# Editing a two-helix minibinder against an Aspergillus phosphatase

The starting design is a 66-residue minibinder that lays its first helix across an Aspergillus protein-serine/threonine phosphatase, mostly against loops, while its second helix leans on one of them. All structures and effects here are computed rather than measured, and real binding may differ.

Target: MGPLSSSTSDDKLTLKDAGGNSALGSRPSQQDQYTILLPAQNPFKTEKTLLFLGVYDGHVTSDVALHAKHHLHRLILESPDIQSGNYEKAIEDAVQKEDKLLLDQFNAGNEVFGKSGSTFCVCLVNLTDGVLVVGNLGDSHVLLAEHYPKGWEVNRVTKAHKPGSEAERERIKEAGGVVNRELGSPRIGALNMSRALGDLQYKAPLINAEEPFSLEQEIAGFNPDKEQGNLLSNRPDISRIELKEDRKYIIILTTDGVTDEMEDRRILDRVVAHWNYGTQAEGVAGKITTEATGGPMSDNATCVCAFIYGRQHDSS

Starting binder: RSRRDRDRDRERDRRRLREFDRERDYLYDLAGFVTLDDGPNSPALQRIRAALDRNDDEHRRFERSR

In silico complex, binder last:
């Protein structure tokens, strides 16, 4: 985009700022990752002004979260479905490709992807047409705030994929798995989430292997006498939301290190307060992760926020 | 027996329950890492399994007592 086109843009929305932060908390290592790809940083040709935001909550090791941080946005944005505006399909296909890449590396000898995994939340924002598409796999979250005359309203636009939810339990049962509900949060094997990238030991074909049997597979309902499906799913939930040119929005992505400590309204109120004070988005994200990790036994915490104003936000 | 006493007791209980879950999450995560690093029969993994058992036993006792 040349200098002349920037002054005559027909984009419905303007990105005011975007930024992120990850805090270690009380954990010995950082397994959270995030990606912000500004429209000017998109290496793929498109007519639309596209913003990408992603958070990744890794477990066991950081390897899957790091792989996704570097690859998932490219797999999405290179899709031919980007040109037709079918962002849902671009995300669905990219997620399948990402897990296939992890499996290829596992088969080539990188065993870490058998036991390591990551959740994600991603946002693809078409600033030209006013479209937000949200992809969720696991228990990270996206909050969408909209400004009204009475103040900011916030909605959590994602639902965590937990083994204990009715739909997840039924899917796991149909795949031949077991949800352990005896104590605390329900689990599949060692995991308290029901969908993730990686964790290939819980997925076909490895869940049906004749060789090494892990404790995690056994607890998850491994059965050598029958064919099993994916006990842990790599199918994201995807939502499409219209963003109007006469409104102001804040998109907030978090890992559960934030939302386990702070209610959604509190997160929004803090974000708005720091933003109104003049703090840049990266600093706002840092204030959130600092608050979320202020107590003992805190998890890794990640926050990404984007401030997006409709072109006509002050005419309504 | 007052409303304030019952509210404080419930908040204390919720925090303790979250602590059991966080410790369990951490120990499972660590067990996965140790298994990758040292294999499934390592002494470190045995200690982690013992710690998981202790945390679970404490959690069960807590549930029965409240």
């Amino acid at each position: 985009m040349g200098p002349l086109s920037s002054s005559t843009s027909d984009d419905k929305l303007t990105l005011k700022d975007a930024g992120g932060n990850s805090a270690l908390g009380s954990r010995p290592s950082q397994q959270d990752q995030y990606t912000i790809l500004l429209p000017a940083q998109n290496p793929f040709k498109t007519e639309k002004t596209l913003l990408f935001l992603g958070v990744y909550d890794g477990h066991v090791t950081s390897d899957v979260a790091l792989h996704a941080k570097h690859h998932l946005h490219r797999l999405i944005l290179e899709s031919p479905d980007i040109q037709s505006g079918n962002y849902e399909k671009a995300i669905e296909d990219a997620v399948q490709k990402e897990d296939k890449l992890l499996l290829d590396q596992f088969n080539a000898g990188n065993e870490v992807f058998g036991k390591s995994g990551s959740t994600f939340c991603v946002c693809l924002v078409n600033l030209t047409d006013g479209v937000l598409v949200v992809g969720n796999l696991g228990d990270s979250h996206v909050l969408l705030a909209e400004h009204y005359p009475k103040g900011w309203e916030v909605n959590r636009v994602t639902k965590a994929h937990k083994p204990g939810s009715e739909a997840e339990r039924e899917r796991i049962k149909e795949a031949g798995g077991v949800v352990n509900r005896e104590l605390g949060s329900p689990r599949i094997g060692a995991l308290n989430m029901s969908r993730a990238l990686g964790d290939l030991q819980y997925k076909a074909p490895l869940i049906n292997a004749e060789e090494p049997f892990s404790l995690e597979q056994e607890i998850a309902g491994f059965n050598p006498d029958k064919e099993q499906g994916n006990l842990l799913s790599n199918r994201p939930d995807i939502s499409r939301i219209e963003l109007k040119e006469d409104r102001k929005y804040i998109i907030i992505l978090t890992t559960d290190g934030v939302t386990d400590e702070m209610e959604d309204r509190r997160i929004l109120d803090r974000v708005v307060a720091h933003w109104n004070y003049g703090t840049q988005a990266e600093g706002v994200a840092g204030k959130i992760t600092t608050e979320a990790t202020g107590g003992p036994m805190s998890d890794n915490a990640t926050c990404v926020c984007a401030f997006i104003y409709g072109r006509q936000h002050d005419s309504s | 027996r007052s409303r304030r006493d019952r509210d404080r007791d419930r908040e204390r209980d919720r925090r303790r329950l979250r602590e059991f879950d966080r410790e369990r999450d951490y120990l499972y995560d660590l067990a996965g890492f140790v298994t990758l690093d040292d294999g499934p029969n390592s002494p470190a993994l045995q200690r982690i399994r013992a710690a998981l058992d202790r945390n679970d036993d404490e959690h069960r006792r807590f549930e029965r007592s409240r």

Along the first helix, binder Asp21 hydrogen-bonds to target Ser185, and binder Arg22 and Asp25 form salt bridges with target Glu261 and Arg187, respectively. The second helix meets target Leu183. Each candidate is built from, and compared with, the best design so far, called the template.

## 1. D21W+R22K+Y26V+D29T

Problem: Binder Asp21 bonds to target Ser185, and binder Arg22 to target Glu261 and the Met297 backbone. Binder Tyr26 rests on target Arg27 and Pro28, while binder Asp29 bonds to the target's Val60 backbone. What if all four change?

Solution: Binding is predicted to weaken sharply, with no reliable placement of the binder. Disrupted polar contacts are a plausible cause, but no single edit can be blamed.

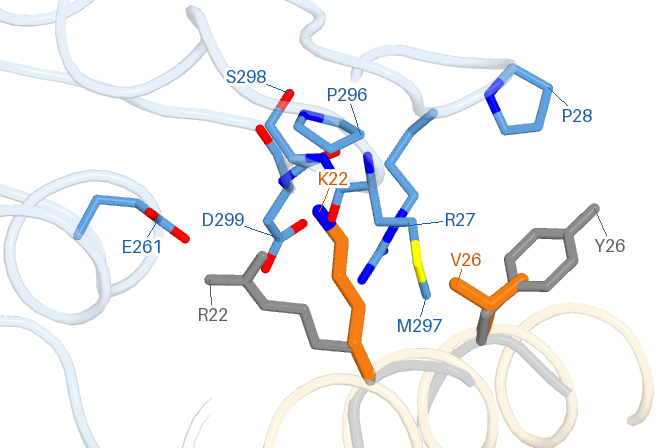
R22K+Y26V overlaid on the template pose near target Glu261, Met297, Arg27 and Pro28, with old side chains gray, new ones orange and target residues blue. Each close-up shows one of several predicted models, with close polar atoms joined by dashes; only those that persist from model to model count as bonds in the text.

## 2. E19Y+E23G+L36F+R60L

Problem: Binder Glu19 lies against target Met297, which binder Glu23 grazes. Binder Leu36 meets target Val112 and Lys115, and binder Arg60 meets target Leu183. How do two rings, a glycine and a leucine fare?

Solution: The set is computed to be strongly unfavorable, leaving the binding geometry uncertain. The rings may crowd their sites, and glycine may loosen the helix.

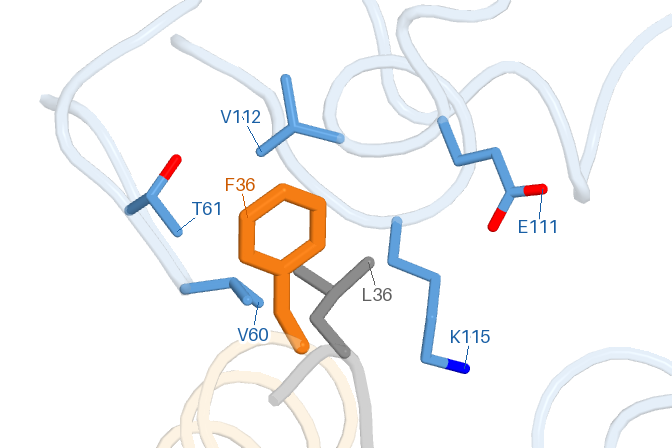
L36F on the template pose, beside target Val112 and Lys115.

## 3. Y26A+R60S

Problem: Binder Tyr26 covers target Arg27 and Pro28, and binder Arg60 lies along target Leu183. What happens when both shrink?

Solution: The pair is predicted to be highly deleterious, and no dependable complex emerges. Lost packing is the likely reason, since alanine and serine offer little surface.

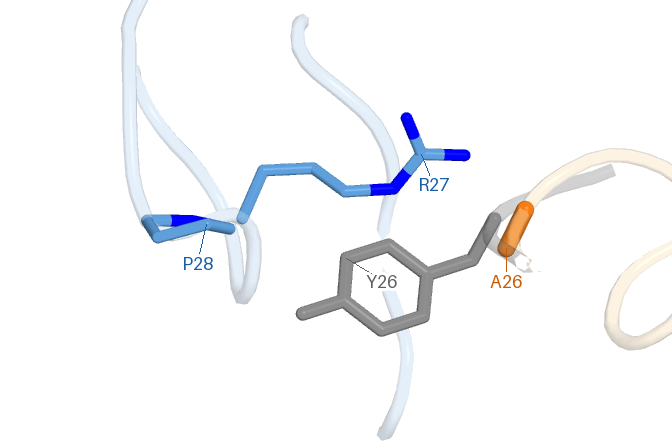
Y26A on the template pose, facing target Arg27 and Pro28.

## 4. F33L+T35I

Problem: Binder Phe33 skims target Val60 and Thr61, while binder Thr35 sits against target Lys115. Do aliphatic side chains suit these spots?

Solution: They are predicted to strengthen binding, and this candidate becomes the template. Binder Leu33 and Ile35 keep the same partners, so the contacts alone do not explain the gain. Isoleucine may better match the lysine's hydrocarbon stem, though either edit could be responsible.

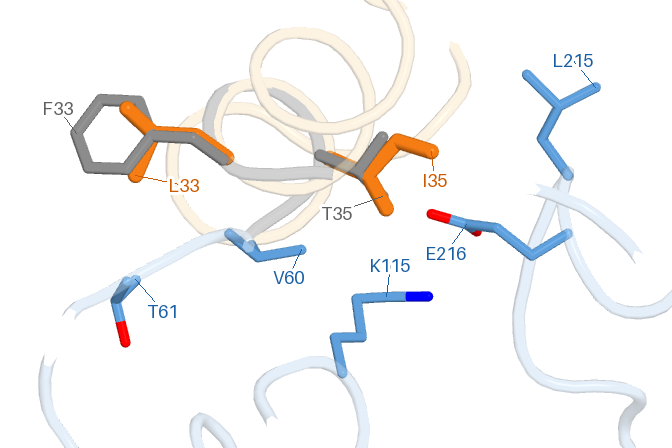
F33L+T35I beside target Val60, Thr61 and Lys115.

## 5. D21Y+G32D+R49F+H59V

Problem: Binder Asp21 and His59 engage target Ser185 and Leu183, respectively. Binder Gly32 brushes target Val60, Lys115 and Glu216, and binder Arg49 just reaches target Leu215. What does replacing them do?

Solution: Predicted binding weakens greatly, and the binder cannot be placed with confidence. Tyrosine probably cannot reproduce the short aspartate's hydrogen bonds, though the other edits may contribute.

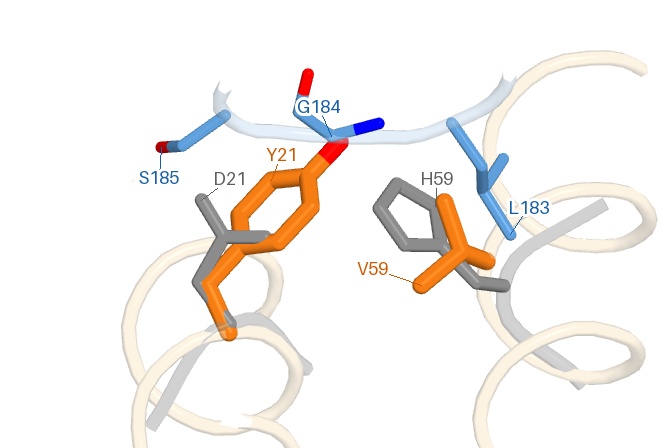
D21Y+H59V on the template pose, around target Leu183, Gly184 and Ser185.

## 6. E19L+D56E

Problem: Binder Glu19 contacts target Met297, and binder Asp56 contacts target Leu183. How do a leucine and a longer acid compare?

Solution: They are computed to be very unfavorable, with no trustworthy bound arrangement. The original contacts offer no clear explanation for so large an effect.

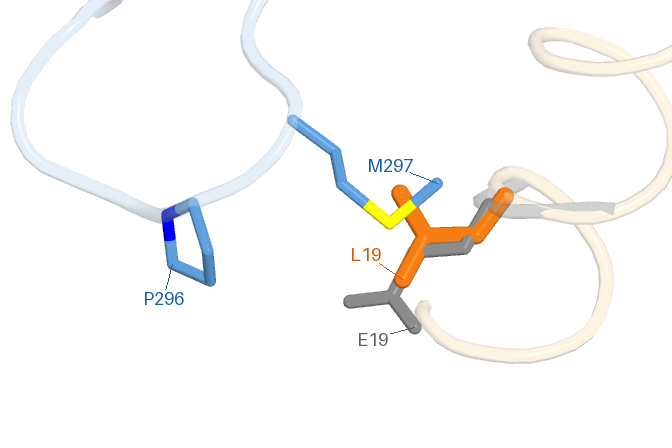
E19L on the template pose, next to target Pro296 and Met297.

## 7. L36D+H59Y

Problem: Binder Leu36 nestles against target Val112 and Lys115, and binder His59 against target Leu183. What follows from adding a charge and a larger ring?

Solution: The combination is predicted to be severely deleterious, and the binder's position becomes uncertain. Aspartate may be costly to bury beside valine, or tyrosine may not fit where histidine does.

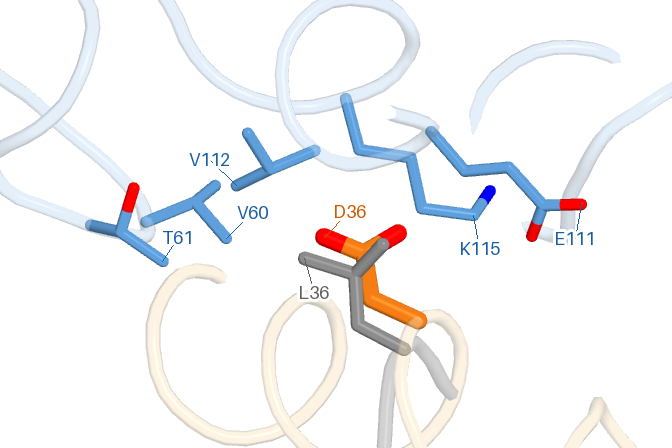
L36D on the template pose, near target Glu111, Val112 and Lys115.

## 8. R18L+E23Q+D56N+F62W

Problem: Binder Arg18 hydrogen-bonds to the target's Asp260 backbone, binder Glu23 grazes target Met297, and binder Asp56 touches target Leu183. Binder Phe62 has no consistent target partner. What comes of removing three charges and enlarging a ring?

Solution: The result is computed to be favorable, and all four edits join the template. Binder Leu18 now rests against target Asp260, whose backbone bonds to binder Arg14 instead. Binder Gln23 and Asn56 keep the old contacts, and Trp62 still lacks a steady one. Adding packing while retaining a backbone bond may explain the gain, but no edit is isolated.

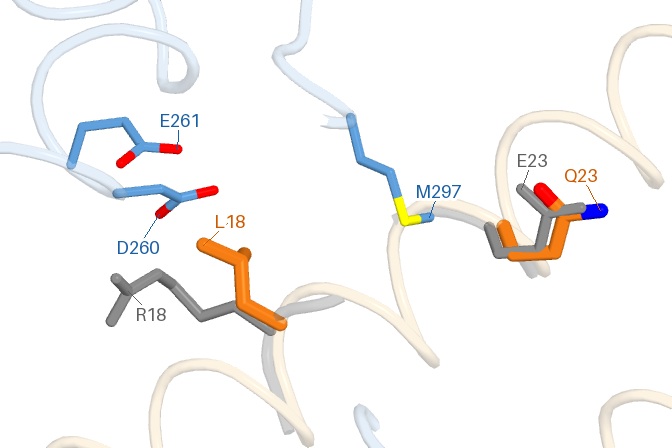
R18L+E23Q beside target Asp260, Glu261 and Met297.

## 9. E19G+R60W

Problem: Binder Glu19 leans on target Met297. In this template, binder Arg60 forms a salt bridge with target Glu182 and touches Leu183. What do glycine and tryptophan change?

Solution: The pair is predicted to be roughly neutral, so the template stays. Binder Gly19 hardly reaches target Met297, while binder Trp60 lies against target Glu182 and Leu183. The ring's packing may offset the losses, or the lost contacts may matter little.

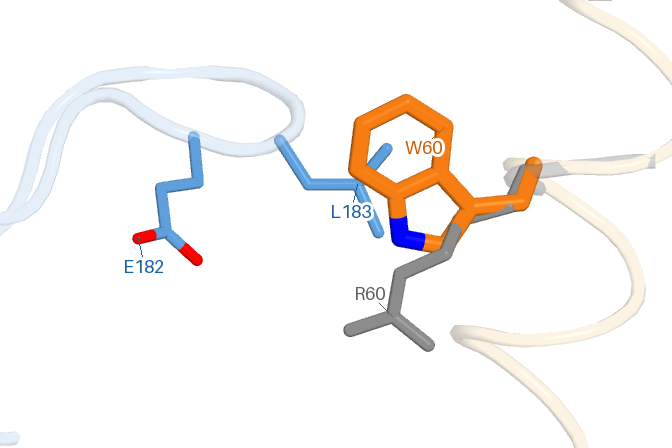
R60W against target Glu182 and Leu183.

## 10. D21Y+L33E

Problem: Binder Asp21 bonds to both the backbone and side chain of target Ser185, while binder Leu33 skims target Val60 and Thr61. How are a ring and an acid received?

Solution: They are predicted to weaken binding substantially, leaving no convincing pose. Losing the serine bonds is again a plausible cause, although the new glutamate may share the blame.

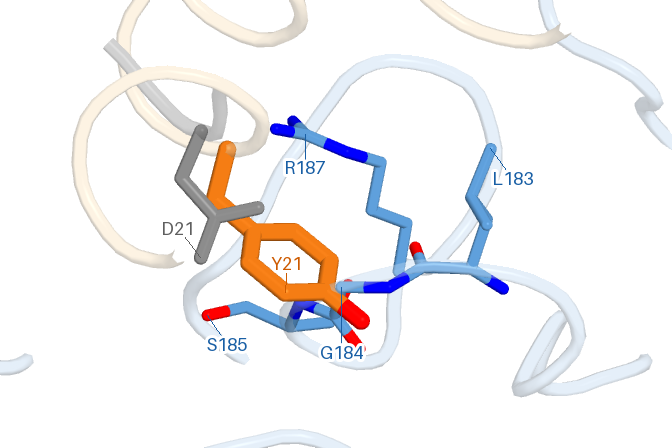
D21Y on the template pose, near target Ser185 and Arg187.

## 11. D29I+R49Q

Problem: Binder Asp29 touches the target's His59 and Val60, bonding to the latter's backbone. Binder Arg49 lightly contacts target Leu215 and Glu218. What if both lose their charge?

Solution: This candidate is computed to be strongly unfavorable, with its placement unresolved. Isoleucine's side chain cannot hydrogen-bond, which probably matters more than changing the peripheral arginine.

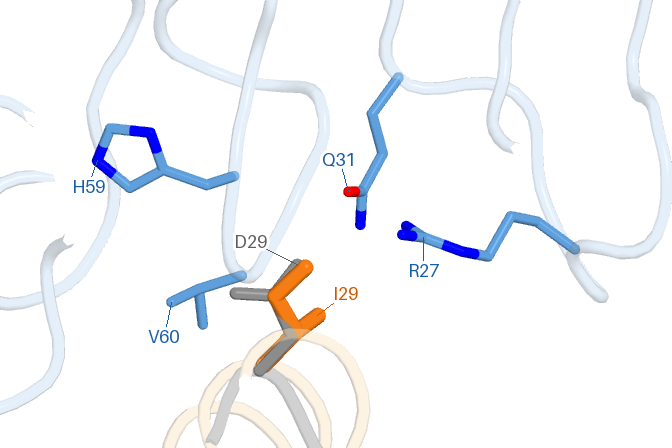
D29I on the template pose, facing target His59 and Val60.

## 12. I35R+H59L

Problem: Binder Ile35 rests on target Lys115, and binder His59 on target Leu183. How do arginine and leucine serve here?

Solution: The edits are predicted to be highly deleterious. Binder Arg35 leaves target Lys115, perhaps through charge repulsion, and only grazes target Glu216. Binder Leu59 still meets target Leu183, whose backbone gains a bond from binder Arg24. However, binder Tyr28 loses contact with target Ile219 and binder Arg60 loses its salt bridge, suggesting a wider shift.

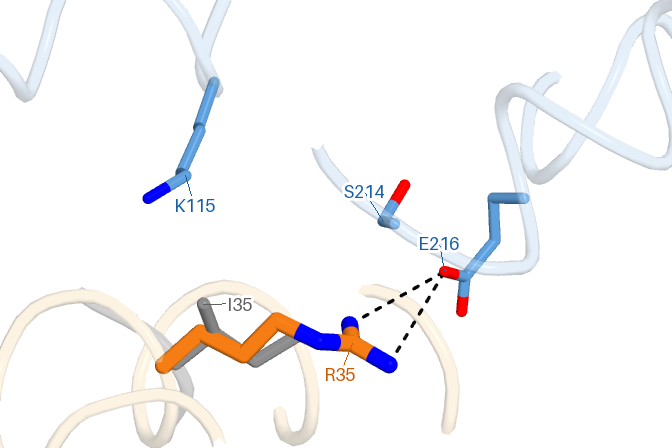
I35R near target Lys115 and Glu216.

## 13. R14Y+Y28I

Problem: Binder Arg14 bonds to the target's Asp260 backbone, and binder Tyr28 spans target Arg187, Ala190 and Ile219. What happens when one site gains a tyrosine and the other gives one up?

Solution: Binding is predicted to weaken markedly. Binder Tyr14 keeps the backbone bond, while binder Ile28 retains target Arg187 and Ala190 but misses Ile219. The shorter reach may be responsible, as may losing a positive charge near the target's acidic residues.

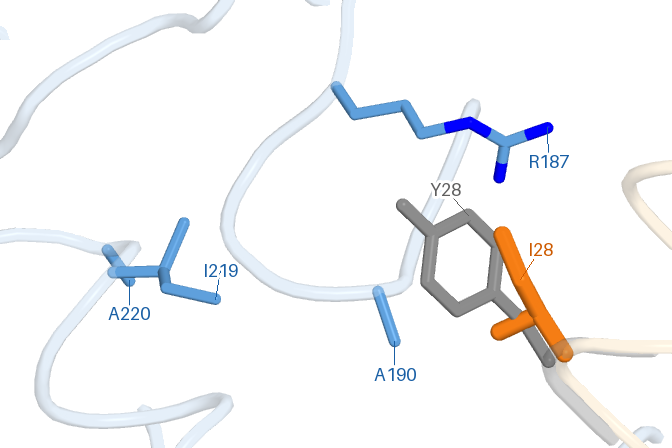
Y28I among target Arg187, Ala190 and Ile219.

## 14. L18N+D21S+I35E+R60F

Problem: Binder Leu18, Asp21 and Ile35 engage target Asp260, Ser185 and Lys115, respectively, and binder Arg60 meets target Glu182 and Leu183. What is the effect of exchanging all four?

Solution: The exchange is computed to be very unfavorable and yields no reliable complex. Serine may be too short to replace the aspartate, and lost hydrophobic packing could add to the cost.

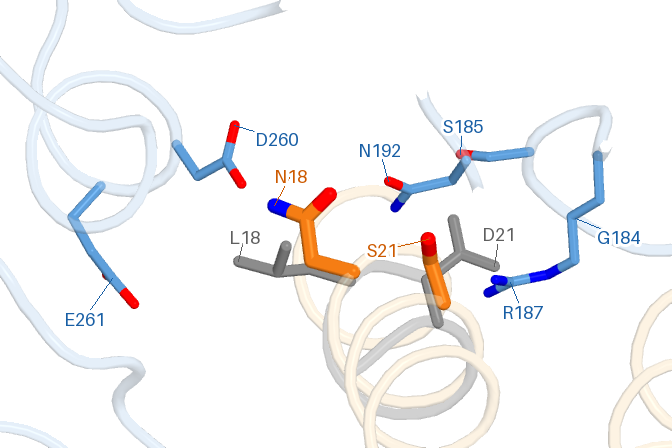
L18N+D21S on the template pose, near target Asp260 and Ser185.

## The resulting design

The best design is candidate 8, which carries R18L+E23Q+F33L+T35I+D56N+F62W. Together these edits are predicted to strengthen binding greatly over the start, with a confidently modelled interface.

Final binder: RSRRDRDRDRERDRRRLLEFDRQRDYLYDLAGLVILDDGPNSPALQRIRAALDRNNDEHRRWERSR

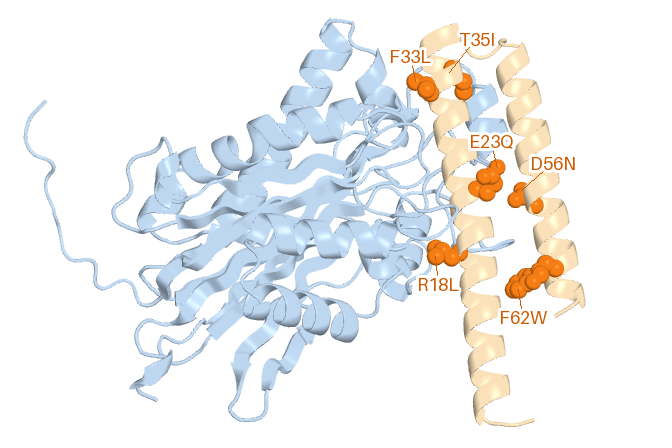
The final complex, with the target pale blue, the binder pale orange and side chains that differ from the start as orange spheres.

## What this target wants

The predictions favor keeping the polar core of the binder's first helix. Short acids at binder positions 21 and 29 bond to target Ser185 and Val60. Binder Arg22 pairs with target Glu261, and binder Asp25, never edited, engages target Arg187 and Asn192.

Around that core, they favor tyrosines at binder positions 26 and 28, and aliphatic side chains at 35 and 36 against target Lys115. Binder Leu18 and Arg14 suit target Asp260. On the second helix, binder Asn56 and His59 meet target Leu183, and arginine or tryptophan appears acceptable at binder position 60.

The predictions argue against replacing the binder's Asp21, Asp29 or His59, shrinking its tyrosines, or putting a charge at its positions 35 and 36. Every candidate combines edits, so each of these preferences remains an inference.